# Side-chain swaps in an antibody against a BrnT family toxin

The starting design is an antibody Fv modelled against a BrnT family toxin from Acidobacteriota. Its heavy chain (HC) lays CDR-H2 across the toxin's strands, while CDR-H3 and the light chain (LC) gather around an adjoining loop. All structures and outcomes here come from computation and remain unverified by experiment.

Target: MDNSNFDWDDANILHLAEHQVSPEEAEEVVLGDPMELQFAKSAQGEDRWEYLGETVPGRFLLVVISMRGEKVRVVTAYEPIRRLKLIYLRFRQETNERF

Starting design: VH: EVQLQESGPSLVKPSQTLSLTCSVTGDSIKNVLWSWIRKFPGNKLEYMGYILNERSTSYHPSLKSRISITRDTSKNQYYLQLNSVTTEDTATYYCARTEDNYWGQGTSVTVSS VL: DIVLTQSPATLSVTPGDSVSLSCRASQSVDNYFHWYQQKSHESPRLLIKYASTLASGIPSRFSGSGSGTDFTLSINSVETEDFGMYFCQQLYEGPWTFGGGTKLEIK

Structure prediction before any mutation:
């Protein structure tokens, strides 16, 4: 992958493939305007975020990232349950109404 | 070729807010992780924080109550705001993406009465 | 906070010498560890990332080694453009911290 902002290796590429998610799809969510579900620190103090967002074509994903130095490591990504999509759609409506 | 350029005041009075702009050319600031780093007199470096997107920022704990990093994607710029400055905030400020070796030239800021 | 201690504070050498700069972390940082050079009136530049990976465009006379708590930057046959400050940085645990620097100067 030629995006130097992301930390991809065989382990996380294969893990995402188990959910039929490509690296490019996960990157599109992170680089878009995602909804932040959660921020946390790992036991080692790494910043972690959980996002809901859409790929460019509109596929809805939950994406979990952790920081590896200054690079973003995608920990997992998958299509979440319908309840989360409804929460995301409400977030998008409220954000658009304010602008 | 990616270029970063800091702009802002060189002199700020104590208790005021320091505001700096980083102008980016050659890449979109929608790409993740853009940071601010400062170098104090005496060659001490401090990683102040970074921005991933409008919702996700991470700050040095000692600055968390008075720092803000924001971006304007339409101008391809990102910003540092540091409130309630003291003379201890006198430093050279750099905008950067360090693992790609992108650095601004640095802007010297003095906090003095 | 993880404290990085660089030694020596100053290293005086003649061009052509080979040198090693040390950085010790107060706790393990695995390989989340970078080396930077900063010459007078210039911005820092990345030399070594993740303890041992040479950054793009950096001459091969620079190398890094170590893991955990003890890290070394080596310069094989110092050139006149190598004089300046050298800083280490850990990115293992926030806040990300830098060492106090080693000044490499001409003897």
């Amino acid at each position: 992958m030629d995006n130097s902002n992301f930390d991809w290796d065989d382990a996380n590429i294969l893990h995402l493939a188990e959910h039929q998610v490509s690296p490019e799809e996960a990157e599109e969510v992170v680089l878009g305007d995602p909804m932040e579900l959660q921020f946390a620190k790992s036991a080692q103090g790494e910043d972690r975020w959980e996002y809901l967002g859409e790929t460019v074509p509109g596929r809805f994903l939950l994406v979990v990232i952790s920081m590896r130095g200054e690079k973003v490591r995608v920990v997992t990504a998958y299509e979440p349950i319908r309840r989360l999509k409804l929460i995301y759609l409400r977030f998008r409506q409220e954000t658009n109404e304010r602008f | 070729e990616v270029q970063l350029q800091e702009s802002g005041p060189s002199l700020v009075k104590p208790s005021q807010t320091l505001s700096l702009t980083c102008s980016v050319t050659g890449d979109s600031i929608k790409n993740v992780l853009w940071s601010w780093i400062r170098k104090f007199p005496g060659n001490k470096l401090e990683y102040m924080g970074y921005i991933l997107n409008e919702r996700s920022t991470s700050y040095h704990p000692s600055l968390k109550s008075r720092i803000s990093i924001t971006r304007d994607t339409s101008k391809n710029q990102y910003y540092l705001q540091l409130n309630s400055v003291t003379t201890e905030d006198t430093a050279t400020y750099y905008c950067a993406r360090t693992e790609d070796n992108y650095w601004g030239q640095g802007t010297s800021v003095t906090v003095s009465s | 906070d993880i404290v990085l201690t660089q030694s020596p504070a100053t290293l005086s050498v003649t061009p052509g010498d080979s040198v090693s700069l040390s950085c010790r972390a107060s706790q393990s940082v695995d390989n989340y560890f970078h080396w930077y050079q900063q010459k007078s009136h210039e911005s820092p530049r990345l030399l070594i990332k993740y303890a041992s990976t040479l950054a793009s465009g950096i001459p091969s006379r620079f190398s890094g080694s170590g893991s955990g708590t003890d890290f070394t930057l080596s310069i094989n046959s110092v050139e006149t453009e190598d004089f300046g400050m050298y800083f280490c940085q850990q990115l293992y645990e926030g806040p990300w911290t830098f060492g106090g620097g080693t000044k490499l100067e001409i003897k």

Numbering runs sequentially along each chain. Binder residues carry HC or LC, and all others belong to the target. Each step is built on the running best and compared with it.

## HC Ser58 to Arg

Q: How does predicted affinity change with HC Ser58 to Arg?

A: It falls. In CDR-H2, serine hydrogen-bonds to Asp47. Arginine makes a salt bridge there and packs against Phe39 and Trp49, but also approaches Lys41, whose positive charge may outweigh those gains.

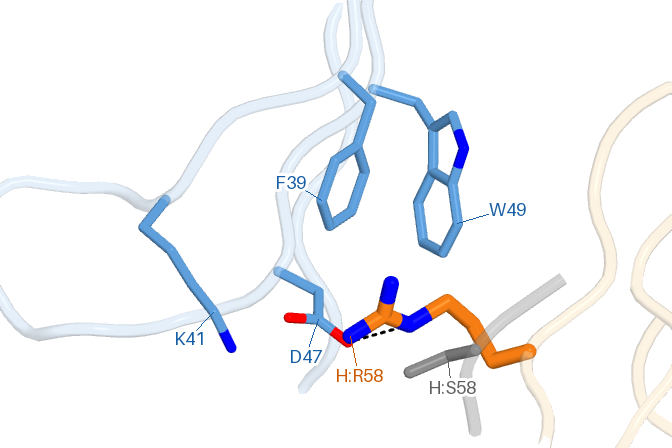
HC Ser58 to Arg beside target Phe39, Lys41, Asp47 and Trp49, with the old side chain gray, the new one orange and target residues blue. Dashes in these pictures mark polar contacts in a single prediction; the text counts only contacts that most of the models share.

## HC Tyr50 to Gly

Q: Should I expect HC Tyr50 to Gly to boost binding?

A: No, expect a steep decline. This CDR-H2 tyrosine hydrogen-bonds to Asp47 and rests against Trp49. Glycine has no side chain for either job, and the model finds no reliable placement for the antibody.

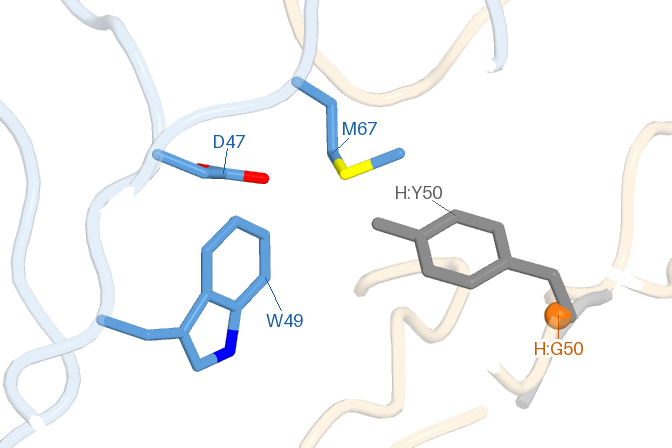
HC Tyr50 to Gly, with target Asp47, Trp49 and Met67.

## HC Val32 to Tyr

Q: Is predicted binding better after HC Val32 to Tyr, or not?

A: Not. It's far worse. The CDR-H1 valine nestles against Asn5, Leu31 and Val72. With tyrosine the binding position becomes uncertain, perhaps because the ring is too large for that space.

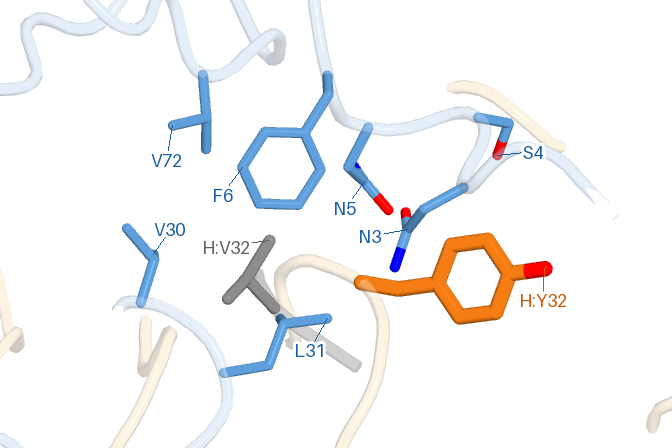
HC Val32 to Tyr among target residues including Asn5, Leu31 and Val72.

## HC Thr98 to Arg

Q: How would you characterise the outcome of HC Thr98 to Arg?

A: Predicted binding is impaired. The CDR-H3 threonine hydrogen-bonds to Glu70 through both backbone and side chain. Arginine substitutes a salt bridge, while neighbouring HC Glu99 loses its own hydrogen bonds to Glu70. One charge pair seems a poor trade for that network.

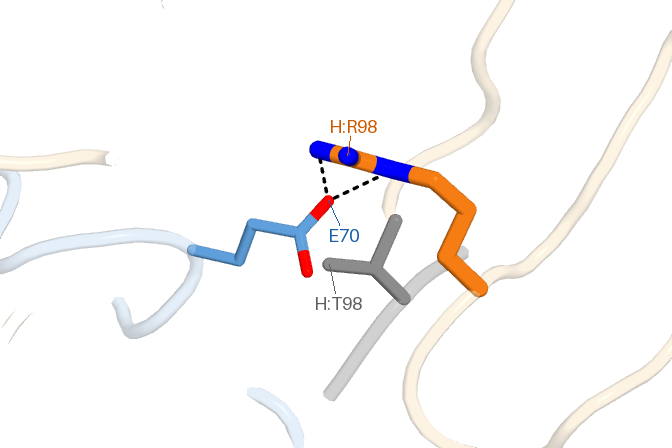
HC Thr98 to Arg, with target Glu70.

## HC Leu52 to Gln

Q: What happens to predicted affinity with HC Leu52 to Gln?

A: It drops sharply. The CDR-H2 leucine sits against Trp49 and Met67, and glutamine leaves no convincing complex. A polar amide is probably ill suited to this greasy patch.

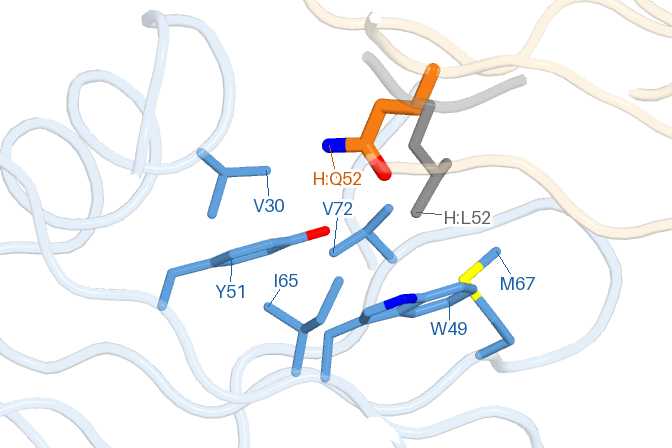
HC Leu52 to Gln laid onto the earlier design's pose, near target Trp49, Tyr51 and Met67.

## HC Leu33 to Val

Q: Should I expect HC Leu33 to Val to strengthen binding?

A: Yes, a boost is likely. The CDR-H1 leucine presses on Glu70, whereas valine only brushes Asn5, Met67, Glu70 and Val72. HC Ser35 gains a hydrogen bond to Glu70, hinting at local rearrangement, though the contacts don't establish the cause. This becomes the running best.

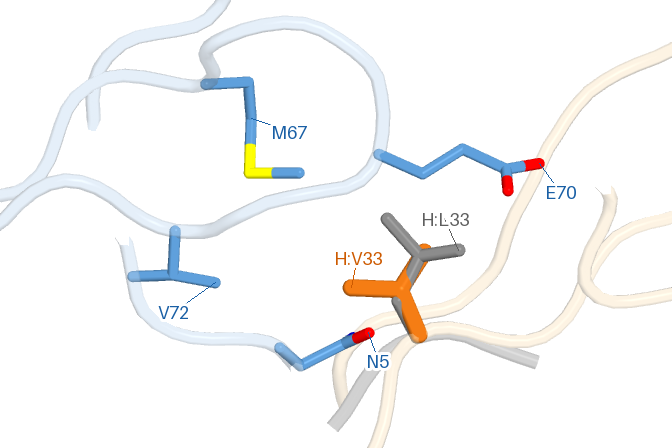
HC Leu33 to Val, with target Asn5, Met67, Glu70 and Val72.

## HC Leu52 to Asn, LC Tyr32 to Pro, LC Leu91 to Phe

Q: Is predicted binding better after HC Leu52 to Asn, LC Tyr32 to Pro and LC Leu91 to Phe?

A: No, much worse. Beforehand, HC Leu52 contacts Trp49 and Tyr51, LC Tyr32 in CDR-L1 meets Arg68, and LC Leu91 in CDR-L3 covers Gly69. Afterwards the model cannot settle on a docking position. Asparagine echoes the earlier glutamine, but no single swap can be blamed.

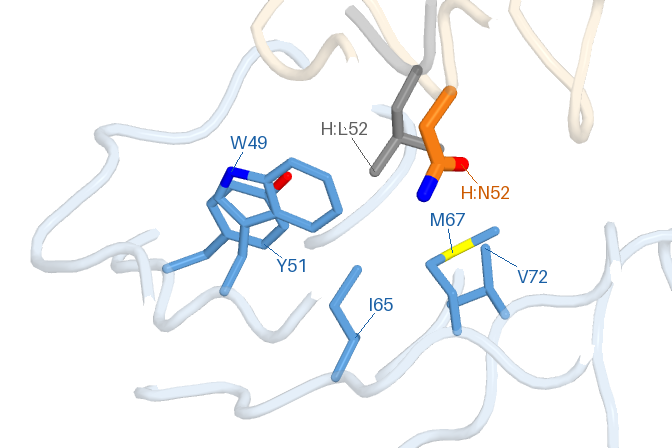
HC Leu52 to Asn laid onto the earlier design's pose, near target Trp49, Tyr51 and Met67.

## HC Asn53 to Tyr

Q: What is the binding outcome of HC Asn53 to Tyr?

A: Severe impairment is predicted. The CDR-H2 asparagine hydrogen-bonds to Tyr51, while tyrosine leans on Leu31 and Pro34 instead. HC Arg55 also loses its salt bridge to Asp33, suggesting that the bulky ring disturbs the loop's fit.

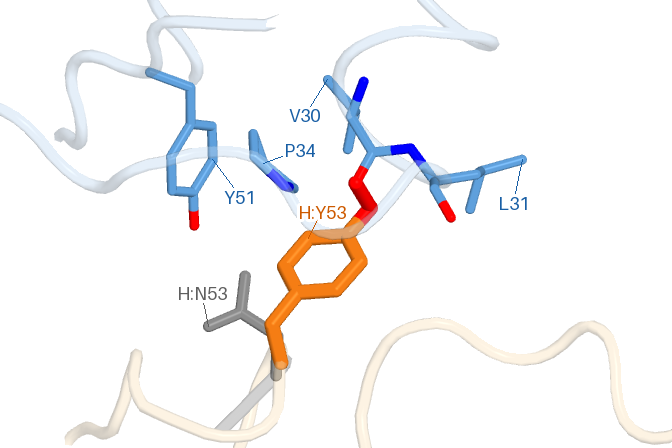
HC Asn53 to Tyr, with target Val30, Leu31, Pro34 and Tyr51.

## HC Val33 to Thr

Q: How does predicted affinity respond to HC Val33 to Thr?

A: It holds about steady. Threonine is shaped like valine, but turns a glancing contact with Glu70 into packing and a hydrogen bond to its backbone. The cost of taking a hydroxyl out of water may cancel the benefit. Valine stays.

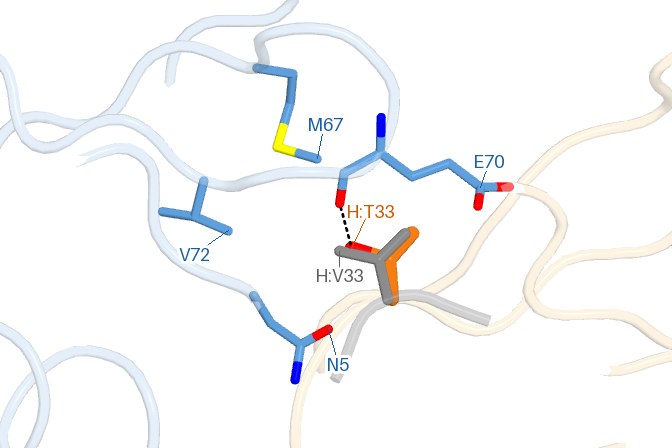
HC Val33 to Thr, with target Asn5, Met67, Glu70 and Val72.

## HC Tyr50 to Ile

Q: Should I expect a boost from HC Tyr50 to Ile?

A: No, expect a large decline. Isoleucine keeps tyrosine's contact with Met67 but gives up Asp47 and Trp49, and HC Ser56 loses a hydrogen bond to Trp49. Together with the glycine result, this suggests the position needs tyrosine's reach, ring or hydroxyl.

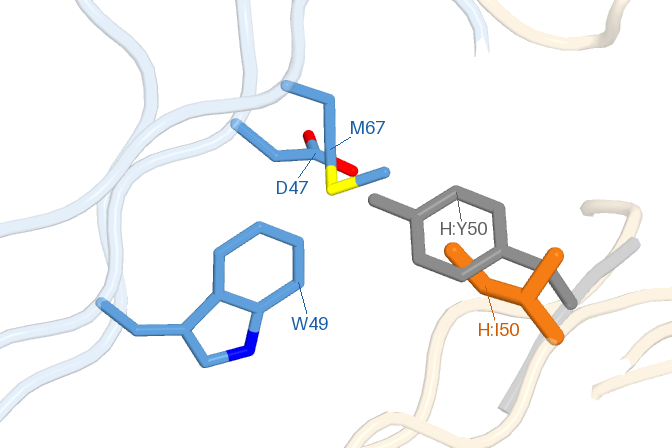
HC Tyr50 to Ile, with target Asp47, Trp49 and Met67.

## LC Tyr92 to Phe

Q: Is modelled binding better after LC Tyr92 to Phe, or not?

A: Not better; essentially unchanged. The CDR-L3 tyrosine only grazes Gln44, and phenylalanine has no lasting target contact, so the hydroxyl seems dispensable. The HC Ser35 bond to Glu70 also disappears without evident cost. The swap is not kept.

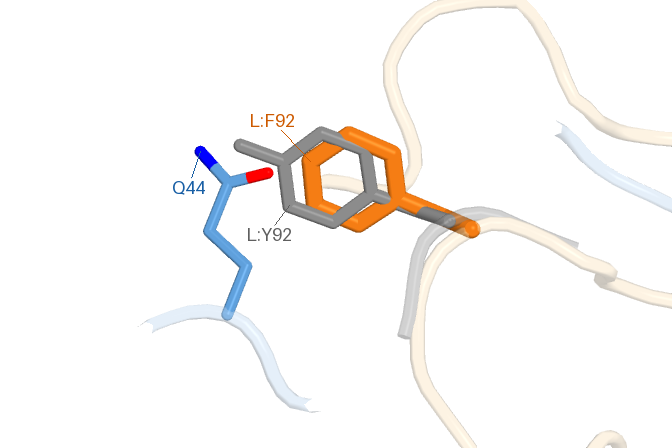
LC Tyr92 to Phe, with target Gln44.

## HC Asn53 to Tyr, LC Glu93 to Lys, LC Gly94 to Tyr

Q: How would you characterise HC Asn53 to Tyr combined with LC Glu93 to Lys and LC Gly94 to Tyr?

A: Predicted binding is badly impaired. HC Tyr53 again forfeits the Tyr51 bond, and HC Arg55 loses its hold on Asp33 and Phe91. In CDR-L3, lysine loosens the contact with Gln44, and tyrosine just skims Lys41 and Gly45. The HC swap fares very poorly alone, so this says little about the LC pair.

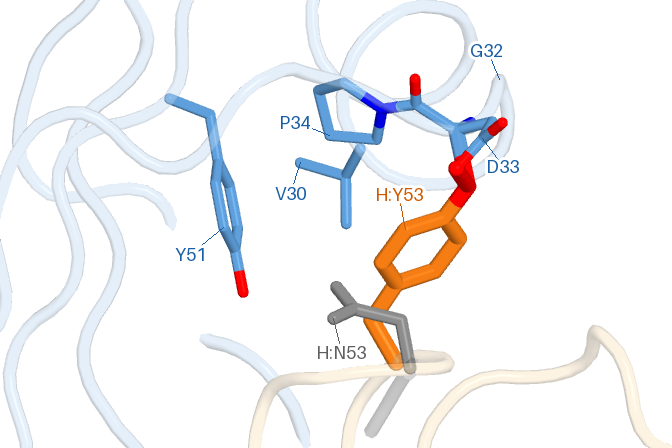
HC Asn53 to Tyr, near target Asp33, Pro34 and Tyr51.

## HC Leu52 to Phe

Q: What change in predicted affinity follows HC Leu52 to Phe?

A: It falls steeply. Leucine lies against Trp49 and Tyr51, but phenylalanine shifts to Val30, Ile65 and Val72. With polar replacements also faring poorly, the site appears to need leucine's shape as well as its hydrophobicity.

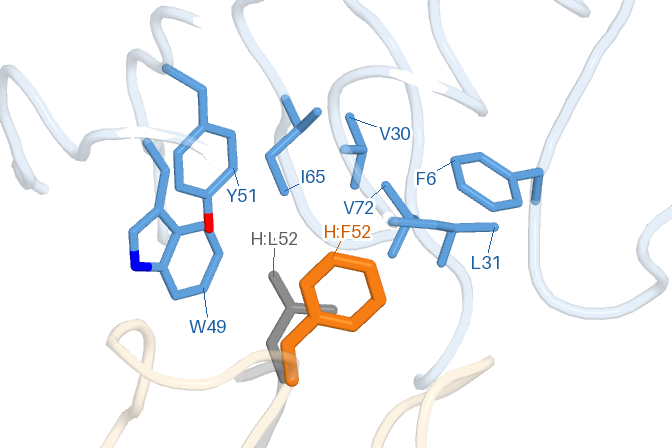
HC Leu52 to Phe, near target Val30, Trp49, Tyr51, Ile65 and Val72.

## HC Glu54 to Lys

Q: Should I expect HC Glu54 to Lys to boost binding?

A: Yes, a gain is likely. The CDR-H2 glutamate sits near the equally negative Asp33. Lysine replaces that repulsion with a salt bridge, the probable source of the improvement. HC Asn53 also gains a hydrogen bond to the Val30 backbone, although HC Ser35 releases Glu70. Lysine joins the running best.

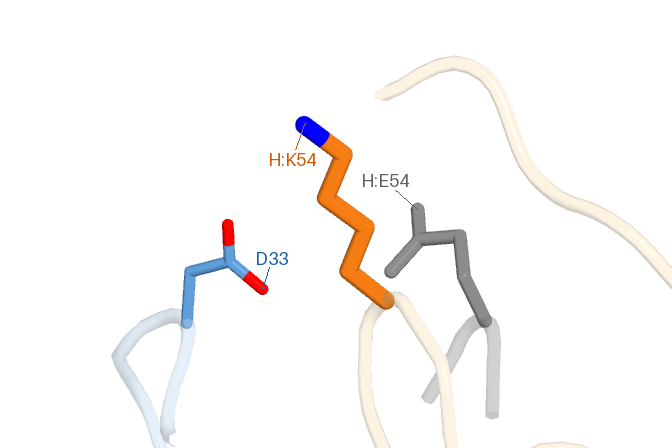
HC Glu54 to Lys, with target Asp33.

## HC Arg55 to Ser, LC Tyr32 to Met, LC Leu91 to Ile

Q: Is predicted binding better after HC Arg55 to Ser, LC Tyr32 to Met and LC Leu91 to Ile?

A: No, it's worse. The CDR-H2 arginine pairs with Asp33 and packs against Phe91 and Thr95, whereas serine hydrogen-bonds to the Pro34 backbone. HC Lys54 loses its salt bridge too. Methionine keeps the Arg68 contact, and isoleucine keeps Gly69 but drops Glu70. Losing both bridges to Asp33 is a plausible cause, though the swaps cannot be separated.

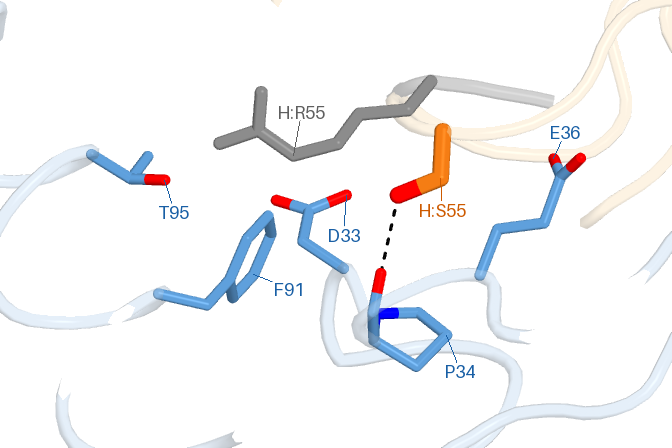
HC Arg55 to Ser, with target Asp33, Pro34, Glu36, Phe91 and Thr95.

## HC Val33 to Leu, LC Tyr92 to Thr, LC Gly94 to Ser

Q: What is the outcome of HC Val33 to Leu, LC Tyr92 to Thr and LC Gly94 to Ser?

A: Improved binding is predicted. Leucine packs against Glu70, as valine does by now, and threonine stays as peripheral as tyrosine, near Gln44. Serine keeps glycine's backbone bond to Gly45 and adds hydrogen bonds to Lys41 and Asp47. That makes it an appealing explanation, but its contribution is not isolated. All three swaps are kept.

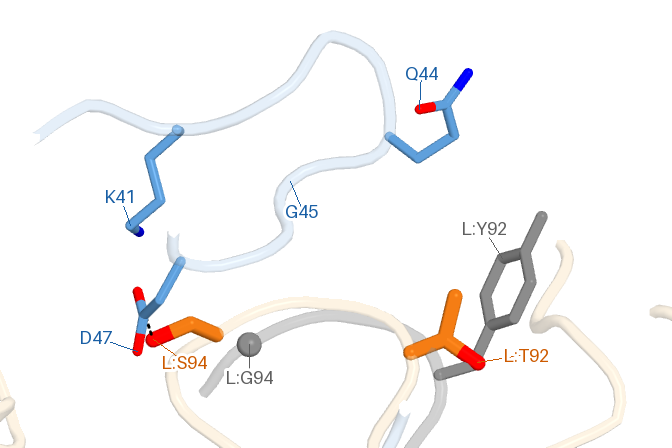
LC Gly94 to Ser and LC Tyr92 to Thr, with target Lys41, Gln44, Gly45 and Asp47.

## What this target wants

That last design is the overall best, with a confidently modelled interface and predicted binding far better than the start's. Because HC Leu33 is restored, the net swaps are HC Glu54 to Lys, LC Tyr92 to Thr and LC Gly94 to Ser.

Final design: VH: EVQLQESGPSLVKPSQTLSLTCSVTGDSIKNVLWSWIRKFPGNKLEYMGYILNKRSTSYHPSLKSRISITRDTSKNQYYLQLNSVTTEDTATYYCARTEDNYWGQGTSVTVSS VL: DIVLTQSPATLSVTPGDSVSLSCRASQSVDNYFHWYQQKSHESPRLLIKYASTLASGIPSRFSGSGSGTDFTLSINSVETEDFGMYFCQQLTESPWTFGGGTKLEIK

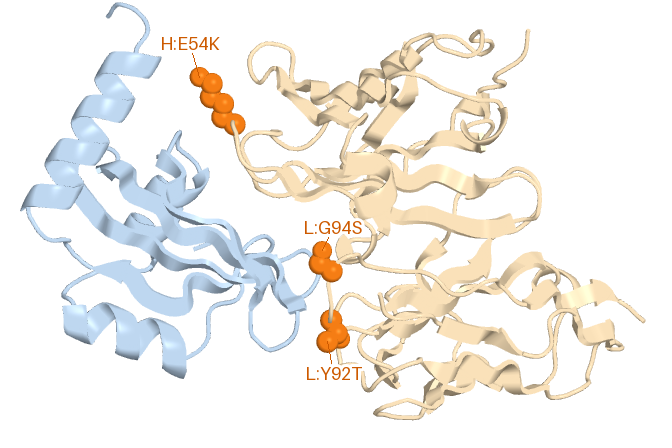
The whole final complex, target pale blue and binder pale orange, with side chains that differ from the start as orange spheres.

The predictions favor a closely fitted CDR-H2: HC Tyr50 spanning Asp47 and Trp49, HC Leu52 on the hydrophobic patch, and compact, polar HC Asn53 at Tyr51. Asp33 prefers positive partners, supplied by HC Lys54 and HC Arg55.

Small hydroxyl side chains suit the other acidic sites: HC Thr98 at Glu70, and HC Ser58 and probably LC Ser94 at Asp47. HC Val32 fits its snug niche, while HC position 33 and LC position 92 tolerate more variety.

The predictions argue against aromatic bulk at HC positions 32, 52 and 53, polar amides in place of HC Leu52, trimming HC Tyr50, and a negative charge facing Asp33. They also disfavor arginine at HC positions 58 and 98, even though it forms a salt bridge at each.